The starting design was an 89-residue minibinder that lay with its second and third helices against a largely helical surface of Fido, a protein-threonine AMPylation protein from Bacteroidota. Every structure and effect reported here was computed from a predicted interface, not measured.

Target sequence: MHAELLLIHPFREGNGRTARILANLMSRKAGYGSLKFEKIRNNEFEDYILAVQATANNEYNLMEKFITFIFPD

Starting design: MSKEEFKEELLKAVRKSDGGWYSKLSPEAKEVVDEIIEEFVNELSEEIEEMDSKSELRELIRYTARLIPKFYRIFMKHLRKAKKKLKSQ

Predicted complex (target, then binder):
């Protein structure tokens, strides 16, 4: 499923790295620690990929939900 | 393109993005956004200097400039929640 999803909806690998770096910087500036991307399980990785793809199409709702999910408590 | 040139182009793009949201920020919020951009460019400095394609660099700038205002809004929601919690003591 993961590999097929990436092939159907390809995105630049740099976009994923860009989004992660930016989210972590924003989290630290807001007074929180770095976001816990290492907590991502296999099914949450698909959600991250879809969220990144959506930002490439100017849609941000999925990314907002994902960041809220991984936000440090 | 040099790290400094990339930073200046990204700053311009962020300031123009999302209907001029940056101009509406307080001076303190502007400083935070400028620091985020500086740190972002530093994190990517080797990639920026190694990219041969100006069109790829411009696309990276465009994408990042769209993300910054959206991510800022998301994180300010969480900051406001944290402030309310502290004041409820």
């Amino acid at each position: 499923m993961h590999a097929e999803l990436l092939l159907i909806h390809p995105f630049r690998e740099g976009n994923g790295r860009t989004a992660r770096i930016l989210a972590n910087l924003m989290s630290r500036k807001a007074g929180y620690g770095s976001l816990k991307f290492e907590k991502i399980r296999n099914n949450e990785f698909e959600d991250y990929i879809l969220a990144v793809q959506a930002t490439a199409n100017n849609e941000y709702n999925l990314m907002e939900k994902f960041i809220t999910f991984i936000f440090p408590d | 393109m040099s790290k400094e040139e990339f930073k200046e182009e990204l700053l311009k793009a962020v300031r123009k993005s999302d209907g001029g949201w940056y101009s509406k920020l307080s001076p303190e919020a502007k400083e935070v956004v400028d620091e985020i951009i500086e740190e972002f460019v530093n994190e990517l400095s080797e990639e920026i200097e190694e990219m041969d394609s100006k069109s790829e660099l411009r696309e990276l700038i465009r994408y990042t400039a769209r993300l910054i205002p959206k991510f800022y809004r998301i994180f300010m929601k969480h900051l406001r929640k944290a402030k309310k919690k502290l004041k409820s003591q």

On the binder's helix 2, I36, F40 and L44 covered a strip formed by target T18, I21, L25 and M26, while E35 and E39 made salt bridges to target K29, and E47 to target R17. On helix 3, binder L67, I68, F71, I74 and F75 lay across a hydrophobic patch that included target L22, M26 and I67. Each mutant was compared with the template, the best design up to that point. Changes always refer to the binder.

The first mutant was F75S+A82W, both in helix 3. F75 had rested on target A23, M26, S27, L35 and I67, while A82 only grazed target Y32. Predicted binding was reduced, and the complex could not be modelled with confidence. Removing a large ring from a hydrophobic pocket was the likely cause, though the tryptophan may have contributed.

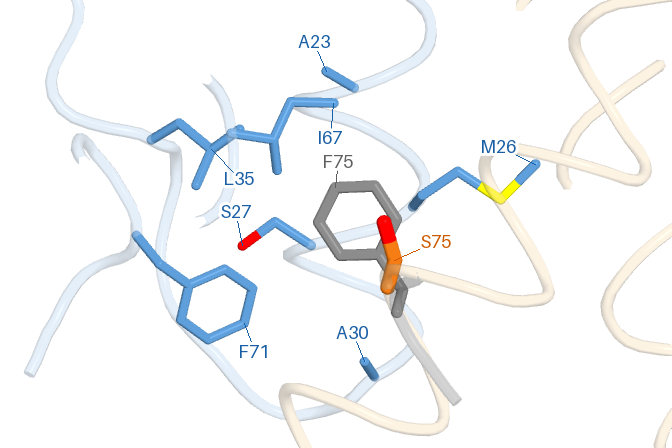
F75S laid onto the earlier design's pose, with the old side chain gray, the new one orange, and target residues including M26, L35 and I67 blue. In every panel, a dashed line is a polar contact in that particular model; a bond that most other predictions lack is treated as absent in the text.

F40L changed a helix 2 residue that had touched target T18 and I21. Predicted affinity rose, and this became the template. Leucine kept only the I21 contact, and binder E43 gained a backbone hydrogen bond with target R17. A smaller hydrophobic side chain may have let the helix settle more comfortably.

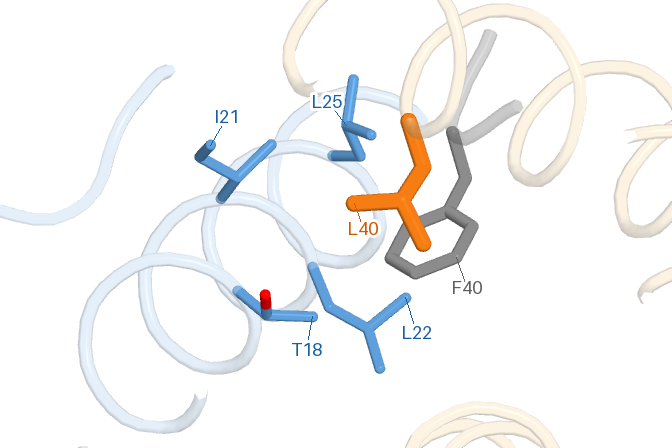
F40L beside target T18, I21, L22 and L25.

In R66K+I68F, the original helix 3 residues had met target A56 and L22, respectively. The mutant scored below the template. Lysine still touched A56, and phenylalanine reached target M26 as well as L22, so lost contacts did not explain the result. The ring may have been too bulky there.

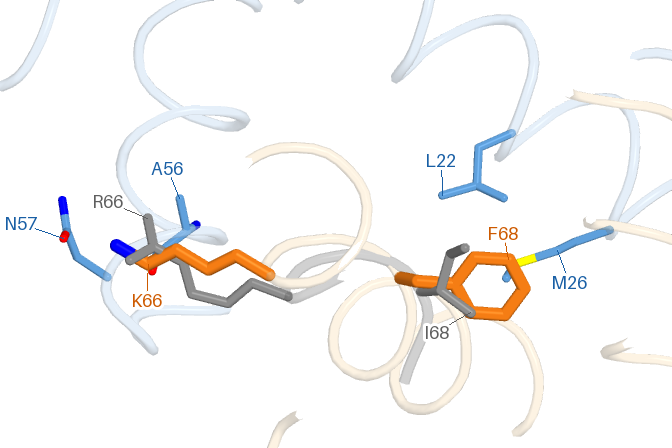
R66K+I68F with target L22, M26, A56 and N57.

I68F+K70F paired the same change beside target L22 with one at K70, which had lain along target T55, A56 and Y60 and hydrogen-bonded to N58. The pair was predicted to be harmful. F68 again added target M26, F70 contacted target Y60, M63 and E64, and binder L67 lost target V52 and A56. Both mutants containing I68F had fallen behind, which cast suspicion on it without isolating it.

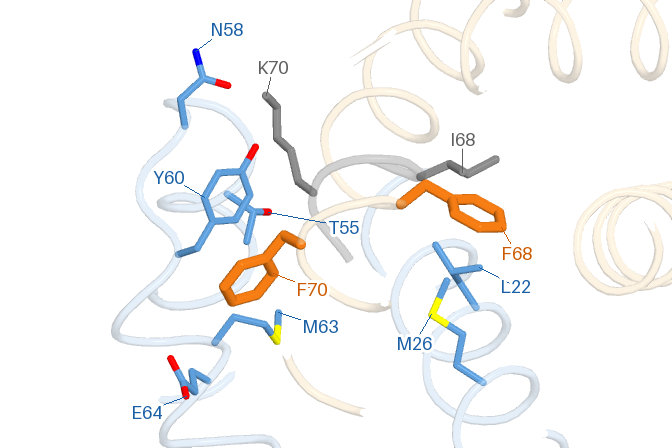
K70F+I68F among target L22, M26, Y60, M63 and E64.

Y63I replaced a helix 3 tyrosine that had leaned on target N15. It was predicted to bind worse. Isoleucine made no lasting contact with the target, probably because its short, branched side chain lacked the reach.

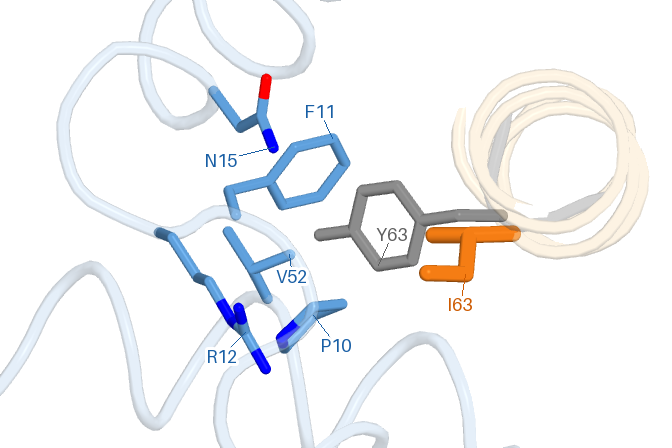
Y63I near target F11, R12, N15 and V52.

K70E+K81R reversed the charge of the lysine beside target T55, A56, N58 and Y60, and changed another that just brushed target Y32. Predicted binding was essentially unchanged, and the template stayed. The pose shifted, E70 kept only Y60, and R81 had no steady partner. Binder Y63 gained a hydrogen bond to target T55, perhaps offsetting the losses.

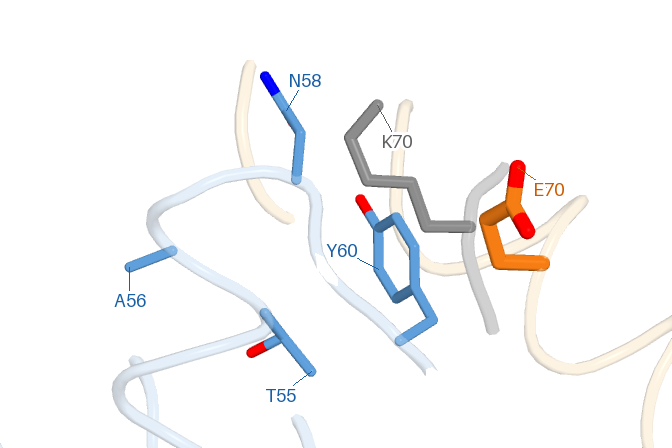
K70E with target T55, A56, N58 and Y60.

Next came F71V+K85R. Binder F71 had sat centrally among target A19, L22, A23, M26, T55 and M63, whereas K85 had no steady contact. Predicted affinity fell. Valine retained only L22 in a shifted pose, and R85 remained unengaged, so an underfilled pocket at position 71 was the likeliest explanation.

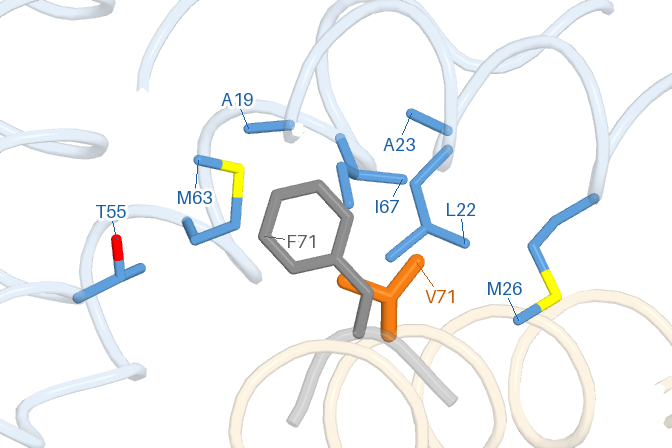
F71V amid target A19, L22, A23, M26 and M63.

A82M lengthened a residue late in helix 3 that had touched target A30. The change was predicted to be harmless but no help, and it was not kept. Methionine reached target F71 instead, apparently trading one nonpolar contact for another.

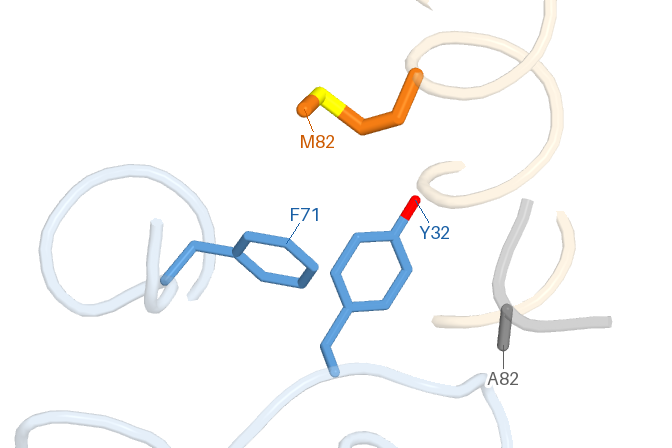
A82M near target Y32 and F71, with the old binder laid onto the new pose.

L60Y+K70F altered a helix 3 leucine at the fringe of target N15 and T18, along with the lysine by target T55, A56, N58 and Y60. This mutant scored below the template. The new tyrosine hydrogen-bonded to target T18, F70 again met target Y60, M63 and E64, and the pose moved. The larger residue at binder position 60 may have been awkward, but the two effects could not be separated.

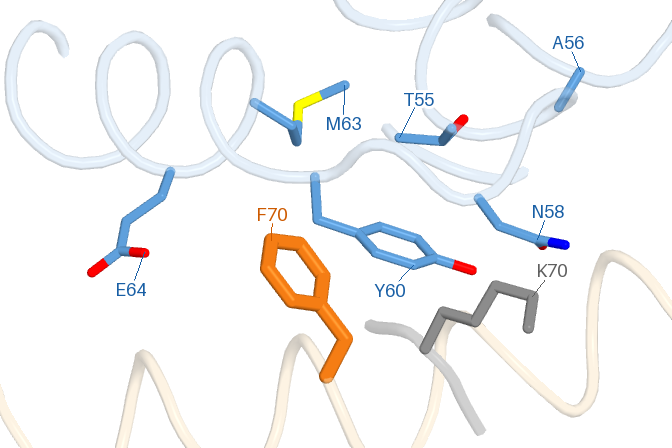
K70F with target T55, N58, Y60, M63 and E64.

K70F+L79G combined the same lysine replacement with a change at L79, which had pressed against target K29 and A30. Predicted binding improved, and both changes entered the template. F70 lay on target Y60, M63 and E64, while glycine only skimmed target Y32. In the shifted pose, binder L40 reached target L22, binder L60 met target T18, and Y63 hydrogen-bonded to target T55. Since F70 had made the same contacts in two poorer mutants, its value seemed to depend on its partner. Glycine may have let the end of helix 3 resettle.

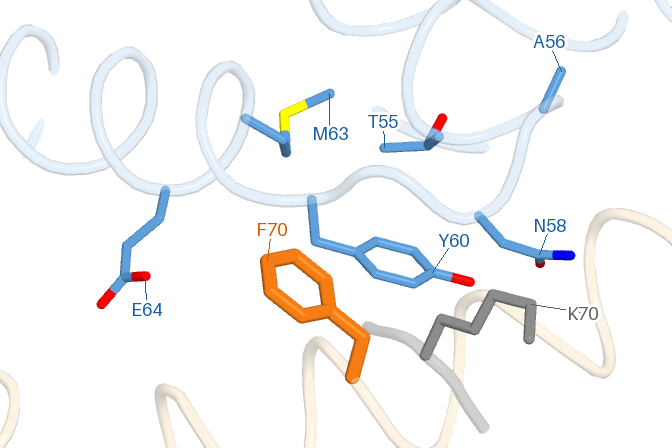
K70F shown against target A56, N58, Y60, M63 and E64.

Y63F removed the hydroxyl from a tyrosine that now touched target N15, T55 and A56 and hydrogen-bonded to T55. Predicted binding was reduced. Phenylalanine kept the packing and added target A19 and V52, but could not make the hydrogen bond. Together with Y63I, this suggested that the site favored both reach and a polar tip.

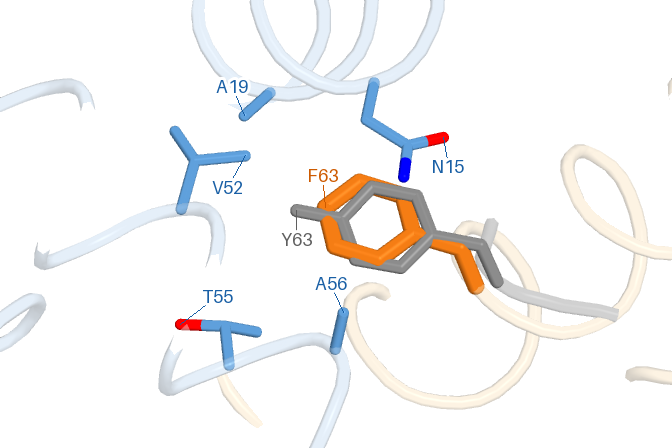
Y63F with target N15, A19, V52, T55 and A56.

In D18M+A82M, neither the loop residue D18 nor A82 had been in steady contact with the target. The mutant scored above the template and replaced it. M18 stayed off the interface, while M82 settled on target T68 and F71. That added packing plausibly helped, although A82M alone had been neutral in an earlier template and an indirect effect of D18M remained possible.

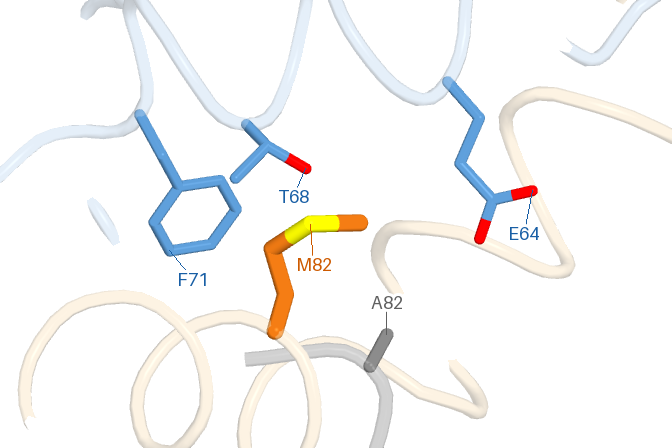
A82M beside target E64, T68 and F71.

R80E+L86A changed two residues toward the end of helix 3. R80 had made a backbone hydrogen bond with target Y32, and L86 had touched target T68 and F71. The pair was predicted to be helpful and was carried forward. E80 kept the backbone bond and added another hydrogen bond and packing with Y32. Alanine preserved leucine's partners, and binder M82 extended to target E64 and I67. Either the closer hold on Y32 or the reduced bulk could have been responsible.

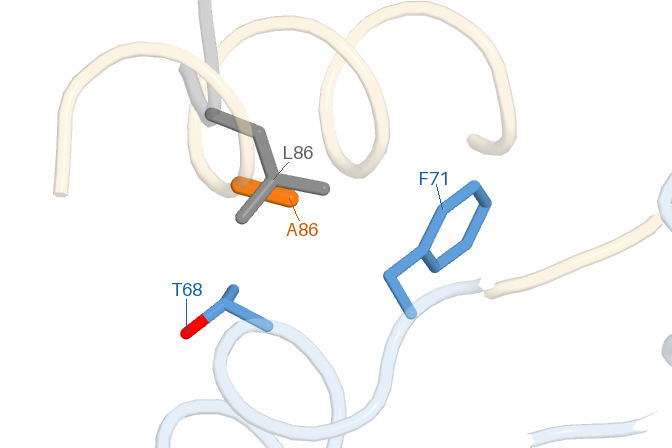
L86A next to target T68 and F71.

E47Q+T64V neutralized the helix 2 glutamate paired with target R17 and removed the hydroxyl from a threonine against target T18. Predicted affinity held about level, so the template stayed. Q47 hydrogen-bonded to R17, and V64 only grazed target T18 and L22. A neutral polar partner appeared sufficient for this arginine.

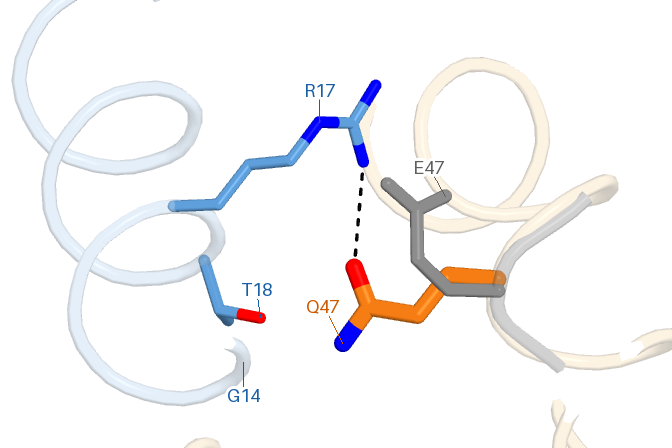
E47Q with target G14, R17 and T18.

Y63F was tried again in the updated template, where the tyrosine still touched target N15, T55 and A56 and bonded to T55. It was predicted to bind worse here too. The ring again gained target A19 and V52, strengthening the inference that extra packing did not repay the lost hydrogen bond.

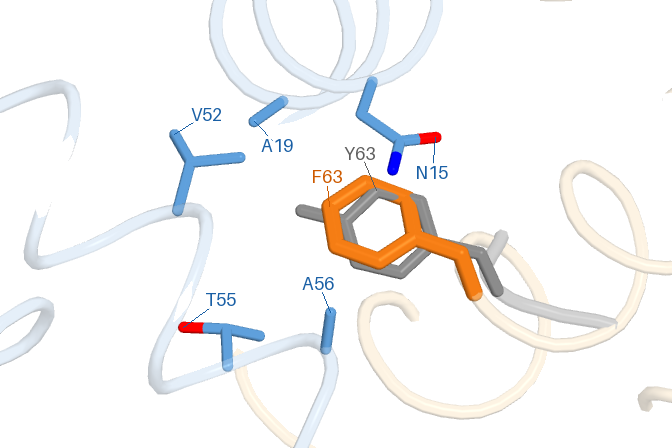
Y63F among target N15, V52, T55 and A56.

I36Y+F75A enlarged the helix 2 residue over target L25, M26 and K29 and shortened the one seated among target A23, M26, S27, L35, I67 and F71. Predicted affinity fell sharply, and no reliable binding arrangement emerged. The tyrosine may have caused crowding, but both mutants that shrank F75 had lost their pose, pointing to that ring as an anchor.

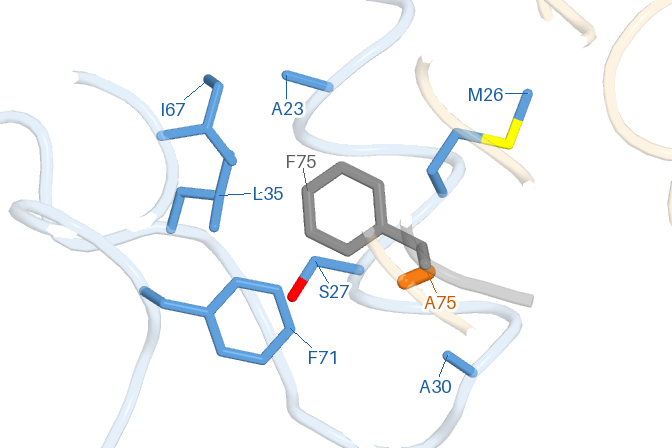
F75A with target A23, M26, S27, L35, I67 and F71.

R66V+M76S shortened two helix 3 side chains. R66 had hydrogen-bonded to target N58 and the backbone of T55 and A56, while M76 had covered target K29 and A30. The mutant scored far below the template. Valine only brushed target Y60, and serine had no steady contact. Losing a polar network and a hydrophobic contact together probably explained the drop, though their shares were unknown.

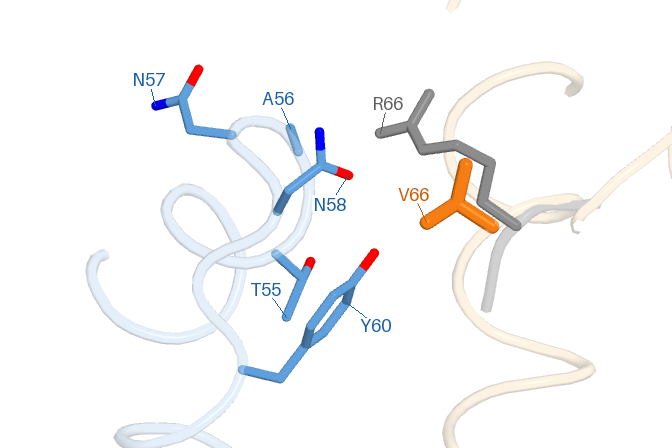
R66V near target T55, A56, N58 and Y60.

The best design overall carried D18M+F40L+K70F+L79G+R80E+A82M+L86A. It was predicted to bind far better than the start, with a confidently modelled interface.

Final design: MSKEEFKEELLKAVRKSMGGWYSKLSPEAKEVVDEIIEELVNELSEEIEEMDSKSELRELIRYTARLIPFFYRIFMKHGEKMKKKAKSQ

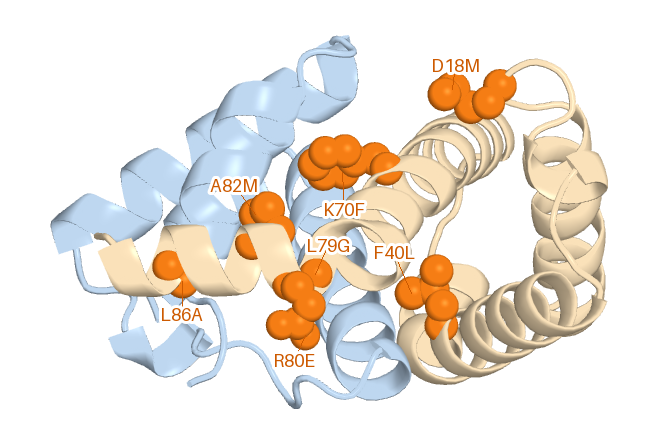
The final complex, with the target pale blue, the binder pale orange and the side chains that differ from the start as orange spheres.

The predictions favored large aromatic side chains at binder positions 71 and 75, filling the hydrophobic surface around target A23, M26 and I67. Beside target I21 and L22, they favored moderate aliphatic residues, leucine at binder 40 and probably isoleucine at 68. The polar edge at target T55 and N58 suited hydrogen-bonding residues, with tyrosine at binder 63 preferred in single changes and arginine at 66 supported only by paired ones. Acidic binder residues faced target K29, while target R17 accepted glutamate or glutamine.

In combination, the predictions also favored binder F70 with G79, M82 against target T68 and F71, and E80 against target Y32 together with A86. They argued against shrinking binder F71 or F75, removing the Y63 hydroxyl, shortening R66 and M76 together, and probably adding aromatic bulk at binder 60 or 68.